Student: The target is Recombination protein U from Mollyvirus: MAMEGAKYGKKREGEVKPQLAKIFEKEGFVFHELPDTFRARGVRMPAQPSDFIVFFEAMSGFYLEFKVASDENRWTNNGLQKKQWETICDCKRTGAMYFVLIECTQNKCWYLTPGNFLHDFEEENKTKSINWKHFKEFQIDSLTQIPDKVFETVSANEANTSSKGV

The starting minibinder is: MSKKKEKVVRKYEGLRDFMHSQASKLSIDMSDEELAEKLKSIDAYLDYWFDEKWEEVEEEERQ

Computed backbone of the complex, before any changes:
Amino acid sequence: MAMEGAKYGKKREGEVKPQLAKIFEKEGFVFHELPDTFRARGVRMPAQPSDFIVFFEAMSGFYLEFKVASDENRWTNNGLQKKQWETICDCKRTGAMYFVLIECTQNKCWYLTPGNFLHDFEEENKTKSINWKHFKEFQIDSLTQIPDKVFETVSANEANTSSKGV
Amino acid sequence: MSKKKEKVVRKYEGLRDFMHSQASKLSIDMSDEELAEKLKSIDAYLDYWFDEKWEEVEEEERQ
Repeated sequence: MAMEGAKYGKKREGEVKPQLAKIFEKEGFVFHELPDTFRARGVRMPAQPSDFIVFFEAMSGFYLEFKVASDENRWTNNGLQKKQWETICDCKRTGAMYFVLIECTQNKCWYLTPGNFLHDFEEENKTKSINWKHFKEFQIDSLTQIPDKVFETVSANEANTSSKGV
Repeated sequence: MSKKKEKVVRKYEGLRDFMHSQASKLSIDMSDEELAEKLKSIDAYLDYWFDEKWEEVEEEERQ
């Protein structure tokens, strides 16, 4: 059960990566996987901000993390590595974009979750635990919806920024 | 230079441009020294990535 969850998470990551690459590259993005910190023989790589970076020019892109969650009732921010969480916080502060794509195995669905949501929920409620009911607006039915969902998020952020910049 | 090697160079340049731009954006309130350290870390990754991909192409072309 716990061993199945960890092996399933690693297997799913390998299955989902090529699908994400195909989906984003079809839309004209560069999709690039960053290494983990224990890659290369004899070389320790620095901690990376996310599993992936997705961009089509230097100023237009985002970080993407993929997580598999198996808890029946809730997500926990403890699933994010320290560097990943630090990057989410930096993105919130600067207006850069970070998404956590969550596969919820119990609900058999996906959540394309803004890092800002995870950050704000923890700050407002002083908890790392978030019931799945709060993720409803981030739910997607298939991975192919991700580019449109990202675009919706970008458009909403730009509208808010323009309103404040008057 | 082969087409595969050209693709590696173009990818390296895109990664460098994006990662440097994002590091600068995310570090706007950091000291010049802190940003320089982040850029060194990014460049170490990029050098590692480039060497690995370049060697892969060279090995393929030898076979």

Tutor: Every structure and effect here comes from comparing computed models, not from measurement.

Student: The first trial makes K11F and F18M in the binder. K11 touches target V30 and hydrogen-bonds to H32, while F18 rests against target I53, F55, A58 and G61. Does this variant enhance binding?

Tutor: No, it reduces predicted binding, and the binder has no reliable placement. Either mutation could be responsible, so the start remains our parent sequence.

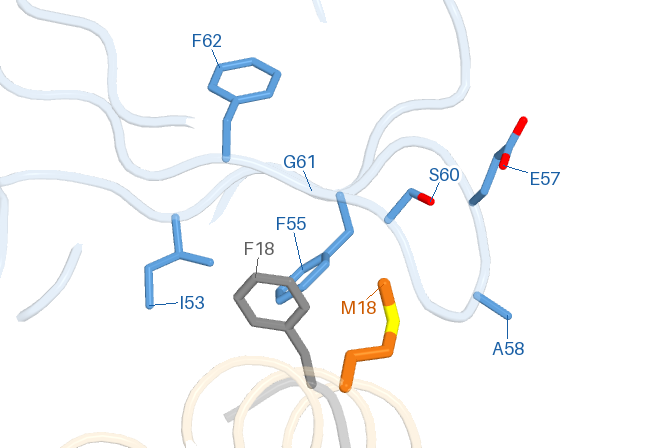
Binder F18M is shown near target I53, F55 and G61, with the old side chain gray, the new one orange and target residues blue. The close-ups each come from a single predicted structure, whose polar contacts are dashed; the discussion ignores those that don't recur across predictions.

Student: Binder Y48, in helix 2, touches target A40. If Y48E were adopted along with K11Y, beside target H32, would the pair be worth keeping?

Tutor: No, predicted binding declines sharply. No trustworthy complex emerges to show which mutation does the harm.

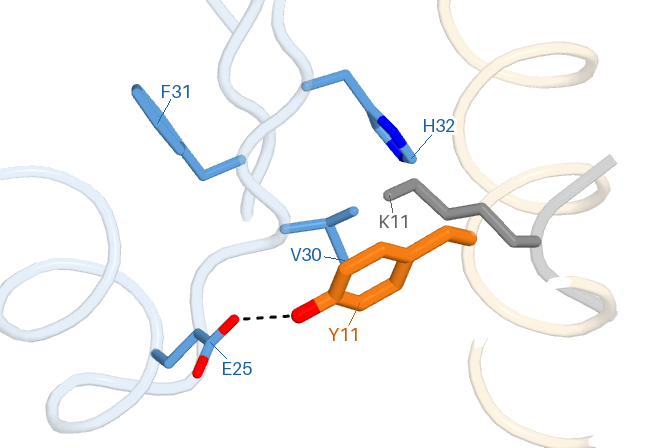
Binder K11Y is shown with target V30, F31 and H32.

Student: Is Y48E alone, replacing that ring beside target A40, worse at binding than the parent sequence?

Tutor: Yes, far worse in the prediction, again with uncertain placement. It could account for the previous loss by itself, perhaps because this spot tolerates a negative charge poorly.

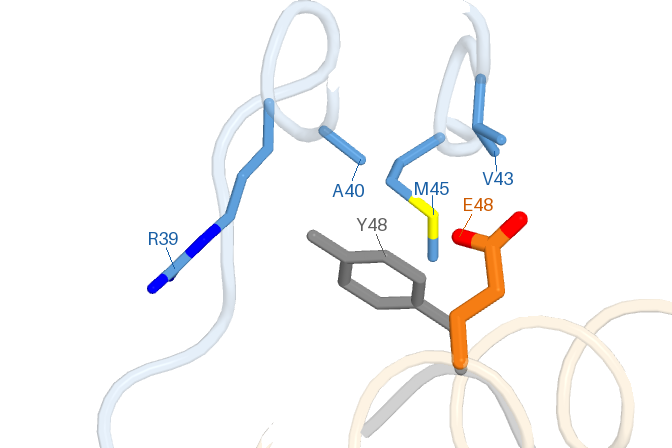
Binder Y48E is overlaid on the parent pose near target R39, A40 and V43.

Student: Binder D17 grazes target A58, and M30, in the binder's loop, has no lasting contact. Does D17S with M30K lose or gain affinity?

Tutor: It gains a great deal of predicted affinity and becomes the parent sequence. S17 still only grazes A58, and K30 sits near the similarly positive target R93. Binder K38 is no longer close to target K83, which may ease repulsion, but the contacts don't explain so large a gain.

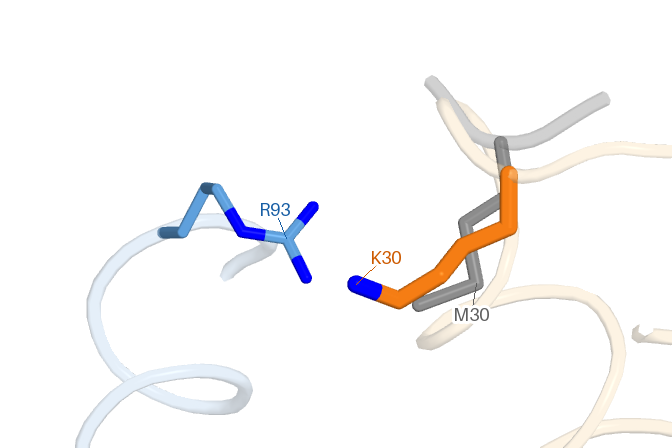
Binder M30K is shown with target R93.

Student: Binder S41 brushes target P46, and Y48 leans on target A40. Would you keep S41M with Y48N or drop it?

Tutor: Either way; predicted binding hardly shifts, so the parent sequence stays. M41 settles against P46 and binder A44 against target V43, while N48 skims target A40 and R41. The added packing may offset the lost ring, or a neutral residue may simply suit position 48 better than glutamate.

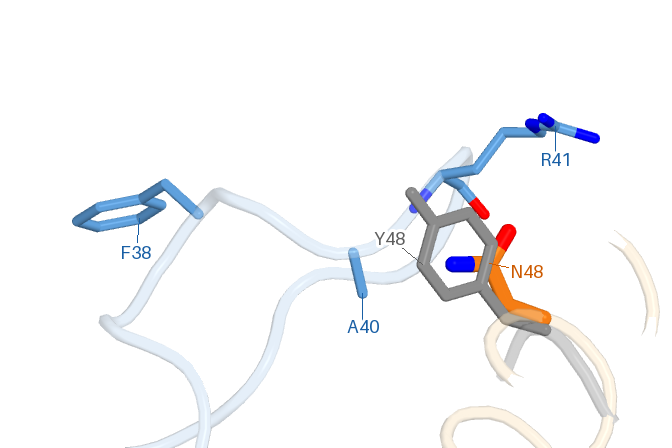
Binder Y48N is shown with target F38, A40 and R41.

Student: Does F18L, changing the ring that lies against target I53 and F55, enhance binding?

Tutor: No, it greatly reduces predicted binding, leaving no dependable pose. Leucine is also hydrophobic, so this patch probably needs the size or flat face of phenylalanine.

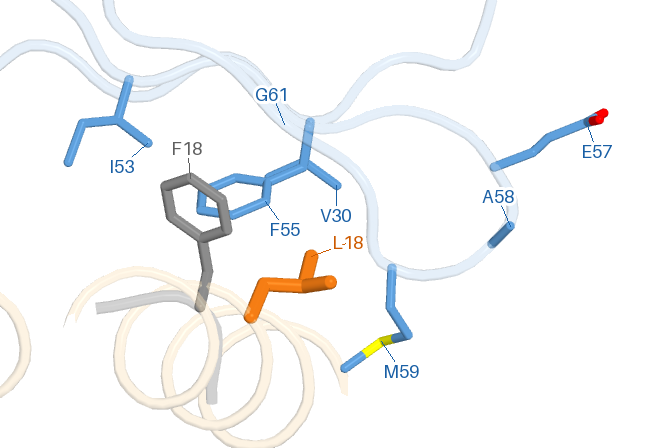
Binder F18L is shown with target I53, F55 and G61.

Student: Binder L15 contacts target H32 and F55, and Q22 just reaches target Y63 and A96. Would L15Y with Q22W be worth keeping?

Tutor: No, modelled binding falls steeply, and the binder's position is uncertain. The larger rings may crowd helix 1 against the target, though neither is tested alone.

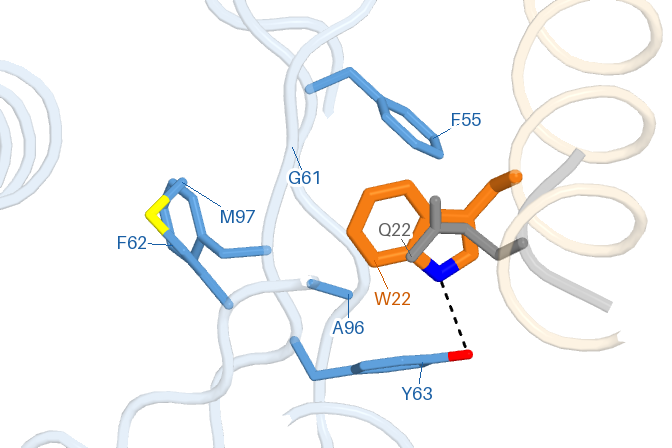
Binder Q22W is shown with target F62, Y63 and A96.

Student: Binder K25 touches target T94 and A96. L26 nestles among target Y63, D90, C91 and T94, with a backbone hydrogen bond to R93. Is K25Y with L26Y worse than the parent sequence?

Tutor: Yes, it is predicted to bind far worse, with no convincing arrangement. Tyrosine may be too bulky for the space leucine fills, but K25Y could also contribute.

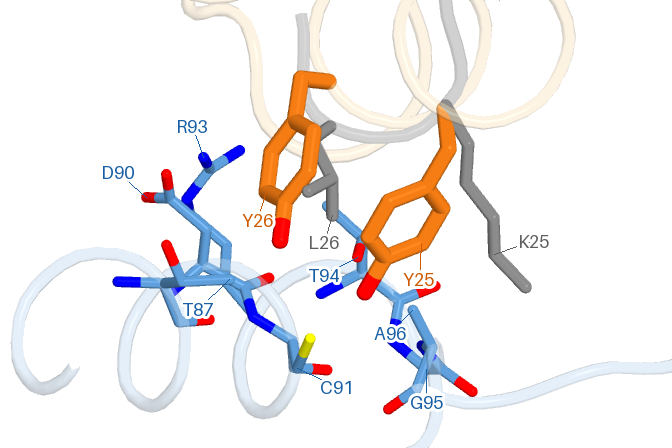
Binder K25Y and L26Y are overlaid on the parent pose near target D90, C91, T94 and A96.

Student: Binder K30 lies near target R93, positive beside positive. Does K30D lose or gain affinity?

Tutor: It loses predicted affinity, so lysine stays. D30 finds no regular partner, and although binder Q22 gains packing against target Y63, R93 loses both its hydrogen bond to the binder's L26 backbone and its salt bridge to binder D29. Reversing the charge may shift the loop.

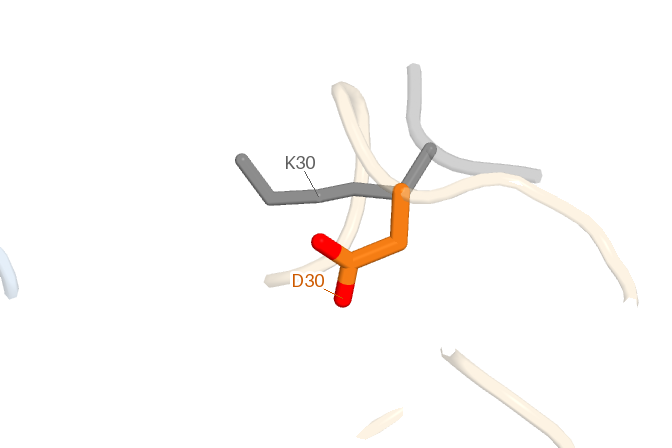
Binder K30D is shown with the old binder laid onto the new pose and no target residue close enough to draw.

Student: Binder S21 lightly touches target A58 and M59, as Q22 does target Y63 and A96. Would you keep S21G with Q22M or drop it?

Tutor: Keep it; predicted binding improves, making this the parent sequence. G21 has no persistent contact, while M22 fits against Y63 and A96. A flexible, nonpolar side chain plausibly suits that hydrophobic surface, though the two mutations can't be credited separately.

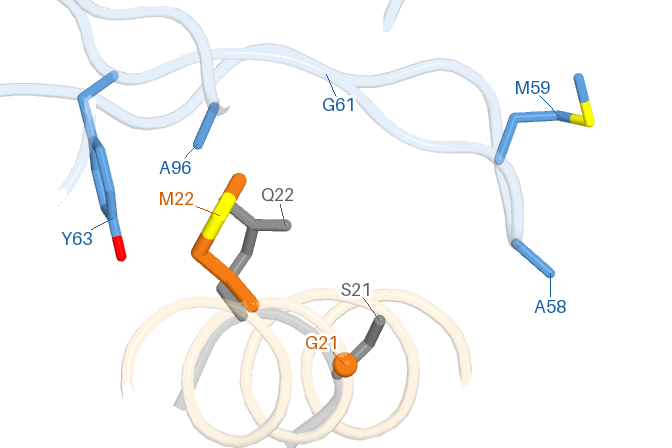
Binder S21G and Q22M are shown with target A58, M59, Y63 and A96.

Student: Binder D29 lies against target R93 and forms a salt bridge with it. Does D29G enhance binding?

Tutor: Yes, it enhances predicted binding and joins the parent sequence. G29 only brushes R93, and a salt bridge between binder E52 and target R41 also goes, but the backbone of binder I28 now hydrogen-bonds to R93. Glycine's flexibility may let the loop present its backbone to the arginine.

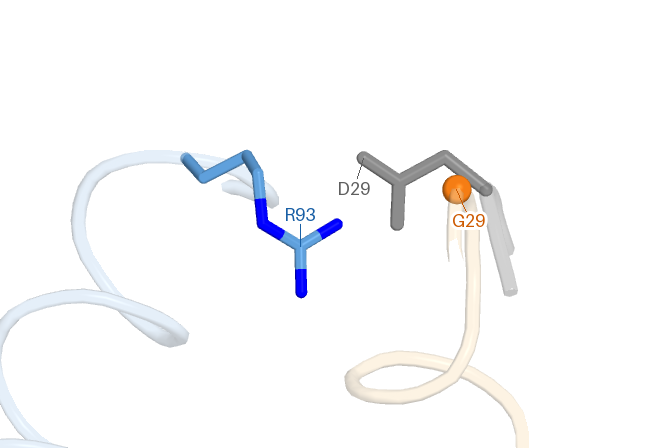
Binder D29G is shown with target R93.

Student: Binder K30 now has a salt bridge to target D90, and L26 still sits against target Y63 and C91. Would L26Y with K30E be worth keeping?

Tutor: No, computed binding declines heavily, without a credible pose. Glutamate might repel D90, and tyrosine at 26 may again be too large.

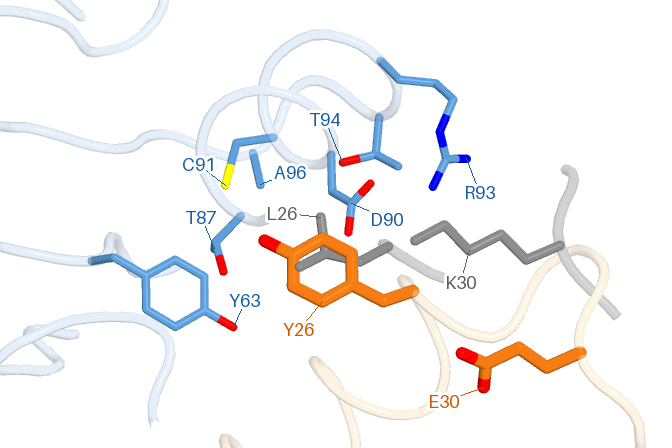
Binder L26Y and K30E are shown with target Y63, D90, C91 and R93.

Student: Binder S24 makes no sustained contact with the target. Is S24I worse at binding than the parent sequence?

Tutor: No, they're predicted to be comparable, and serine stays. Isoleucine finds no partner either, so its extra hydrophobic surface probably goes unused.

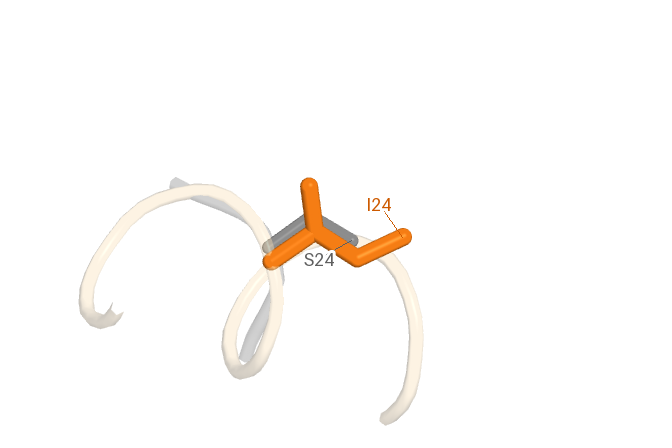
Binder S24I is shown with no target residue close enough to draw.

Student: Does L26M with K30D lose or gain affinity? It changes the leucine among target Y63, D90, C91 and T94, and the lysine paired with D90.

Tutor: It loses a lot of predicted affinity. M26 keeps most of leucine's contacts, including the backbone bond to target R93, but gives up T94, while D30 loses the salt bridge. K30D is unfavorable alone in an earlier parent sequence, so methionine's share is unclear.

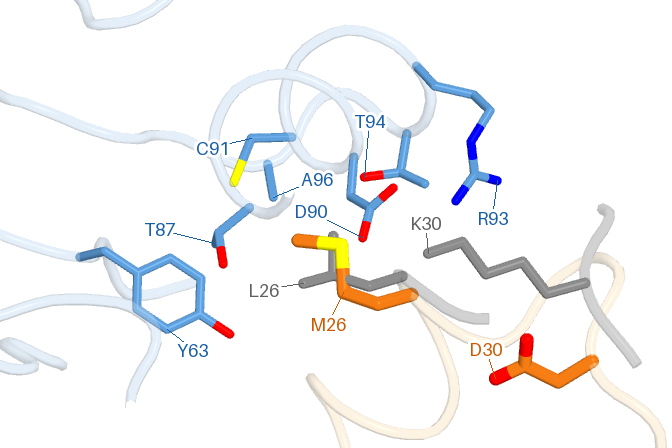
Binder L26M and K30D are shown with target Y63, D90, R93 and T94.

Student: Binder K11 now rests on target H32, and F18 on target I53, F55, G61 and F62. Would you keep K11A with F18V or drop it?

Tutor: Drop it; predicted binding suffers badly. A11 loses touch with the target, and V18 reaches only F55. Binder M22 trades target A96 for F62, L26 loses target T94, and binder Y45 and Y48 pick up target F38. The shorter side chains seem to leave gaps that this rearrangement can't make up for.

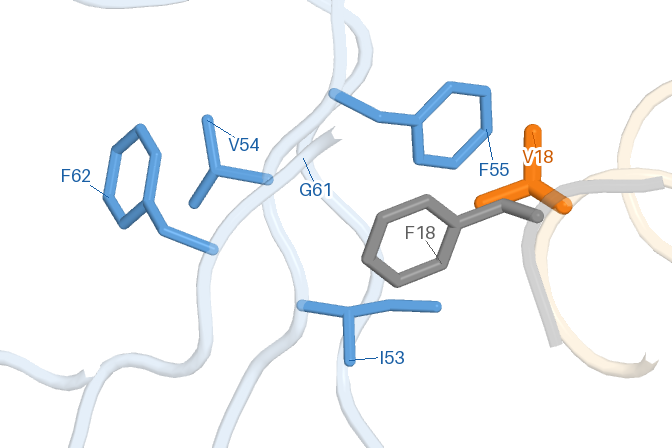
Binder F18V is shown with target I53, F55, G61 and F62.

Student: Binder Y45 hydrogen-bonds to target H32 and lies against P35 and M45. Does Y45R, together with F18P beside target F55, enhance binding?

Tutor: No, expected binding is much reduced, with no clear docking position. Proline probably distorts helix 1 as well as removing the ring, and arginine may fit poorly against nonpolar P35 and M45.

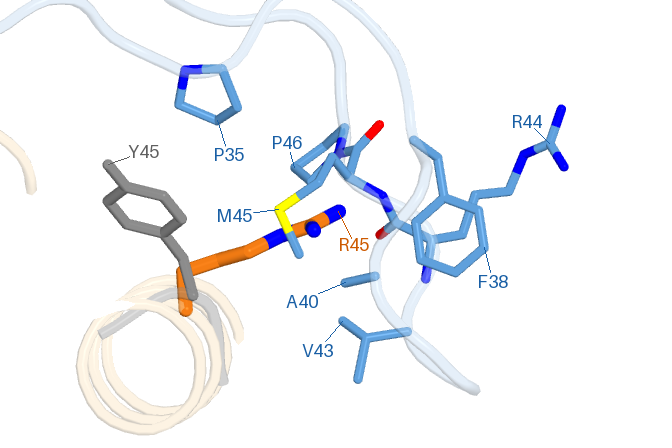
Binder Y45R is overlaid on the parent pose near target P35, F38 and M45.

Student: Binder I28 bonds to target R93 through its backbone, and Y45 has that hydrogen bond to target H32. Would I28V with Y45F be worth keeping?

Tutor: No, predicted binding drops greatly, and the placement is unreliable. Losing the tyrosine hydroxyl is a plausible cause, but valine could also alter the loop.

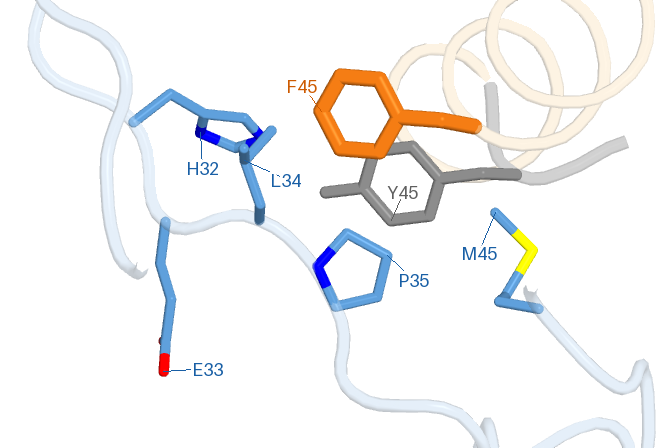
Binder Y45F is shown with target H32, P35 and M45.

Student: Which design ranks best overall?

Tutor: The one carrying D17S, S21G, Q22M, D29G and M30K. It has a confidently modelled interface and is predicted to bind far better than the start.

Its sequence is: MSKKKEKVVRKYEGLRSFMHGMASKLSIGKSDEELAEKLKSIDAYLDYWFDEKWEEVEEEERQ

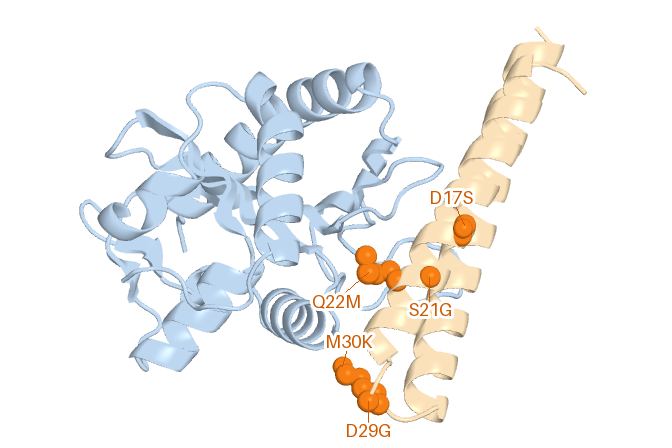
The final complex shows the target in pale blue and the binder in pale orange, with side chains that differ from the start as orange spheres.

Student: What does this target want from a binder?

Tutor: The predictions favor a hydrophobic face on helix 1. Binder L15, F18 and M19 cover the target strands around H32, I53 and F55, with phenylalanine clearly preferred over leucine at 18. Binder M22 and L26 extend that face over target Y63, C91, T94 and A96, where medium-sized nonpolar side chains appear to fit.

In the loop, they favor glycine at 29, backbone hydrogen bonds from 26 and 28 to target R93, and lysine at 30 near target D90. On helix 2, the best design keeps the aromatic Y45 and W49 at target H32, with Y45 supplying a hydrogen bond.

They argue against acidic residues at binder positions 30 and 48. Less certainly, since the evidence comes from paired mutations, they also disfavor replacing K11 or Y45 and putting large rings at 15, 22 or 26.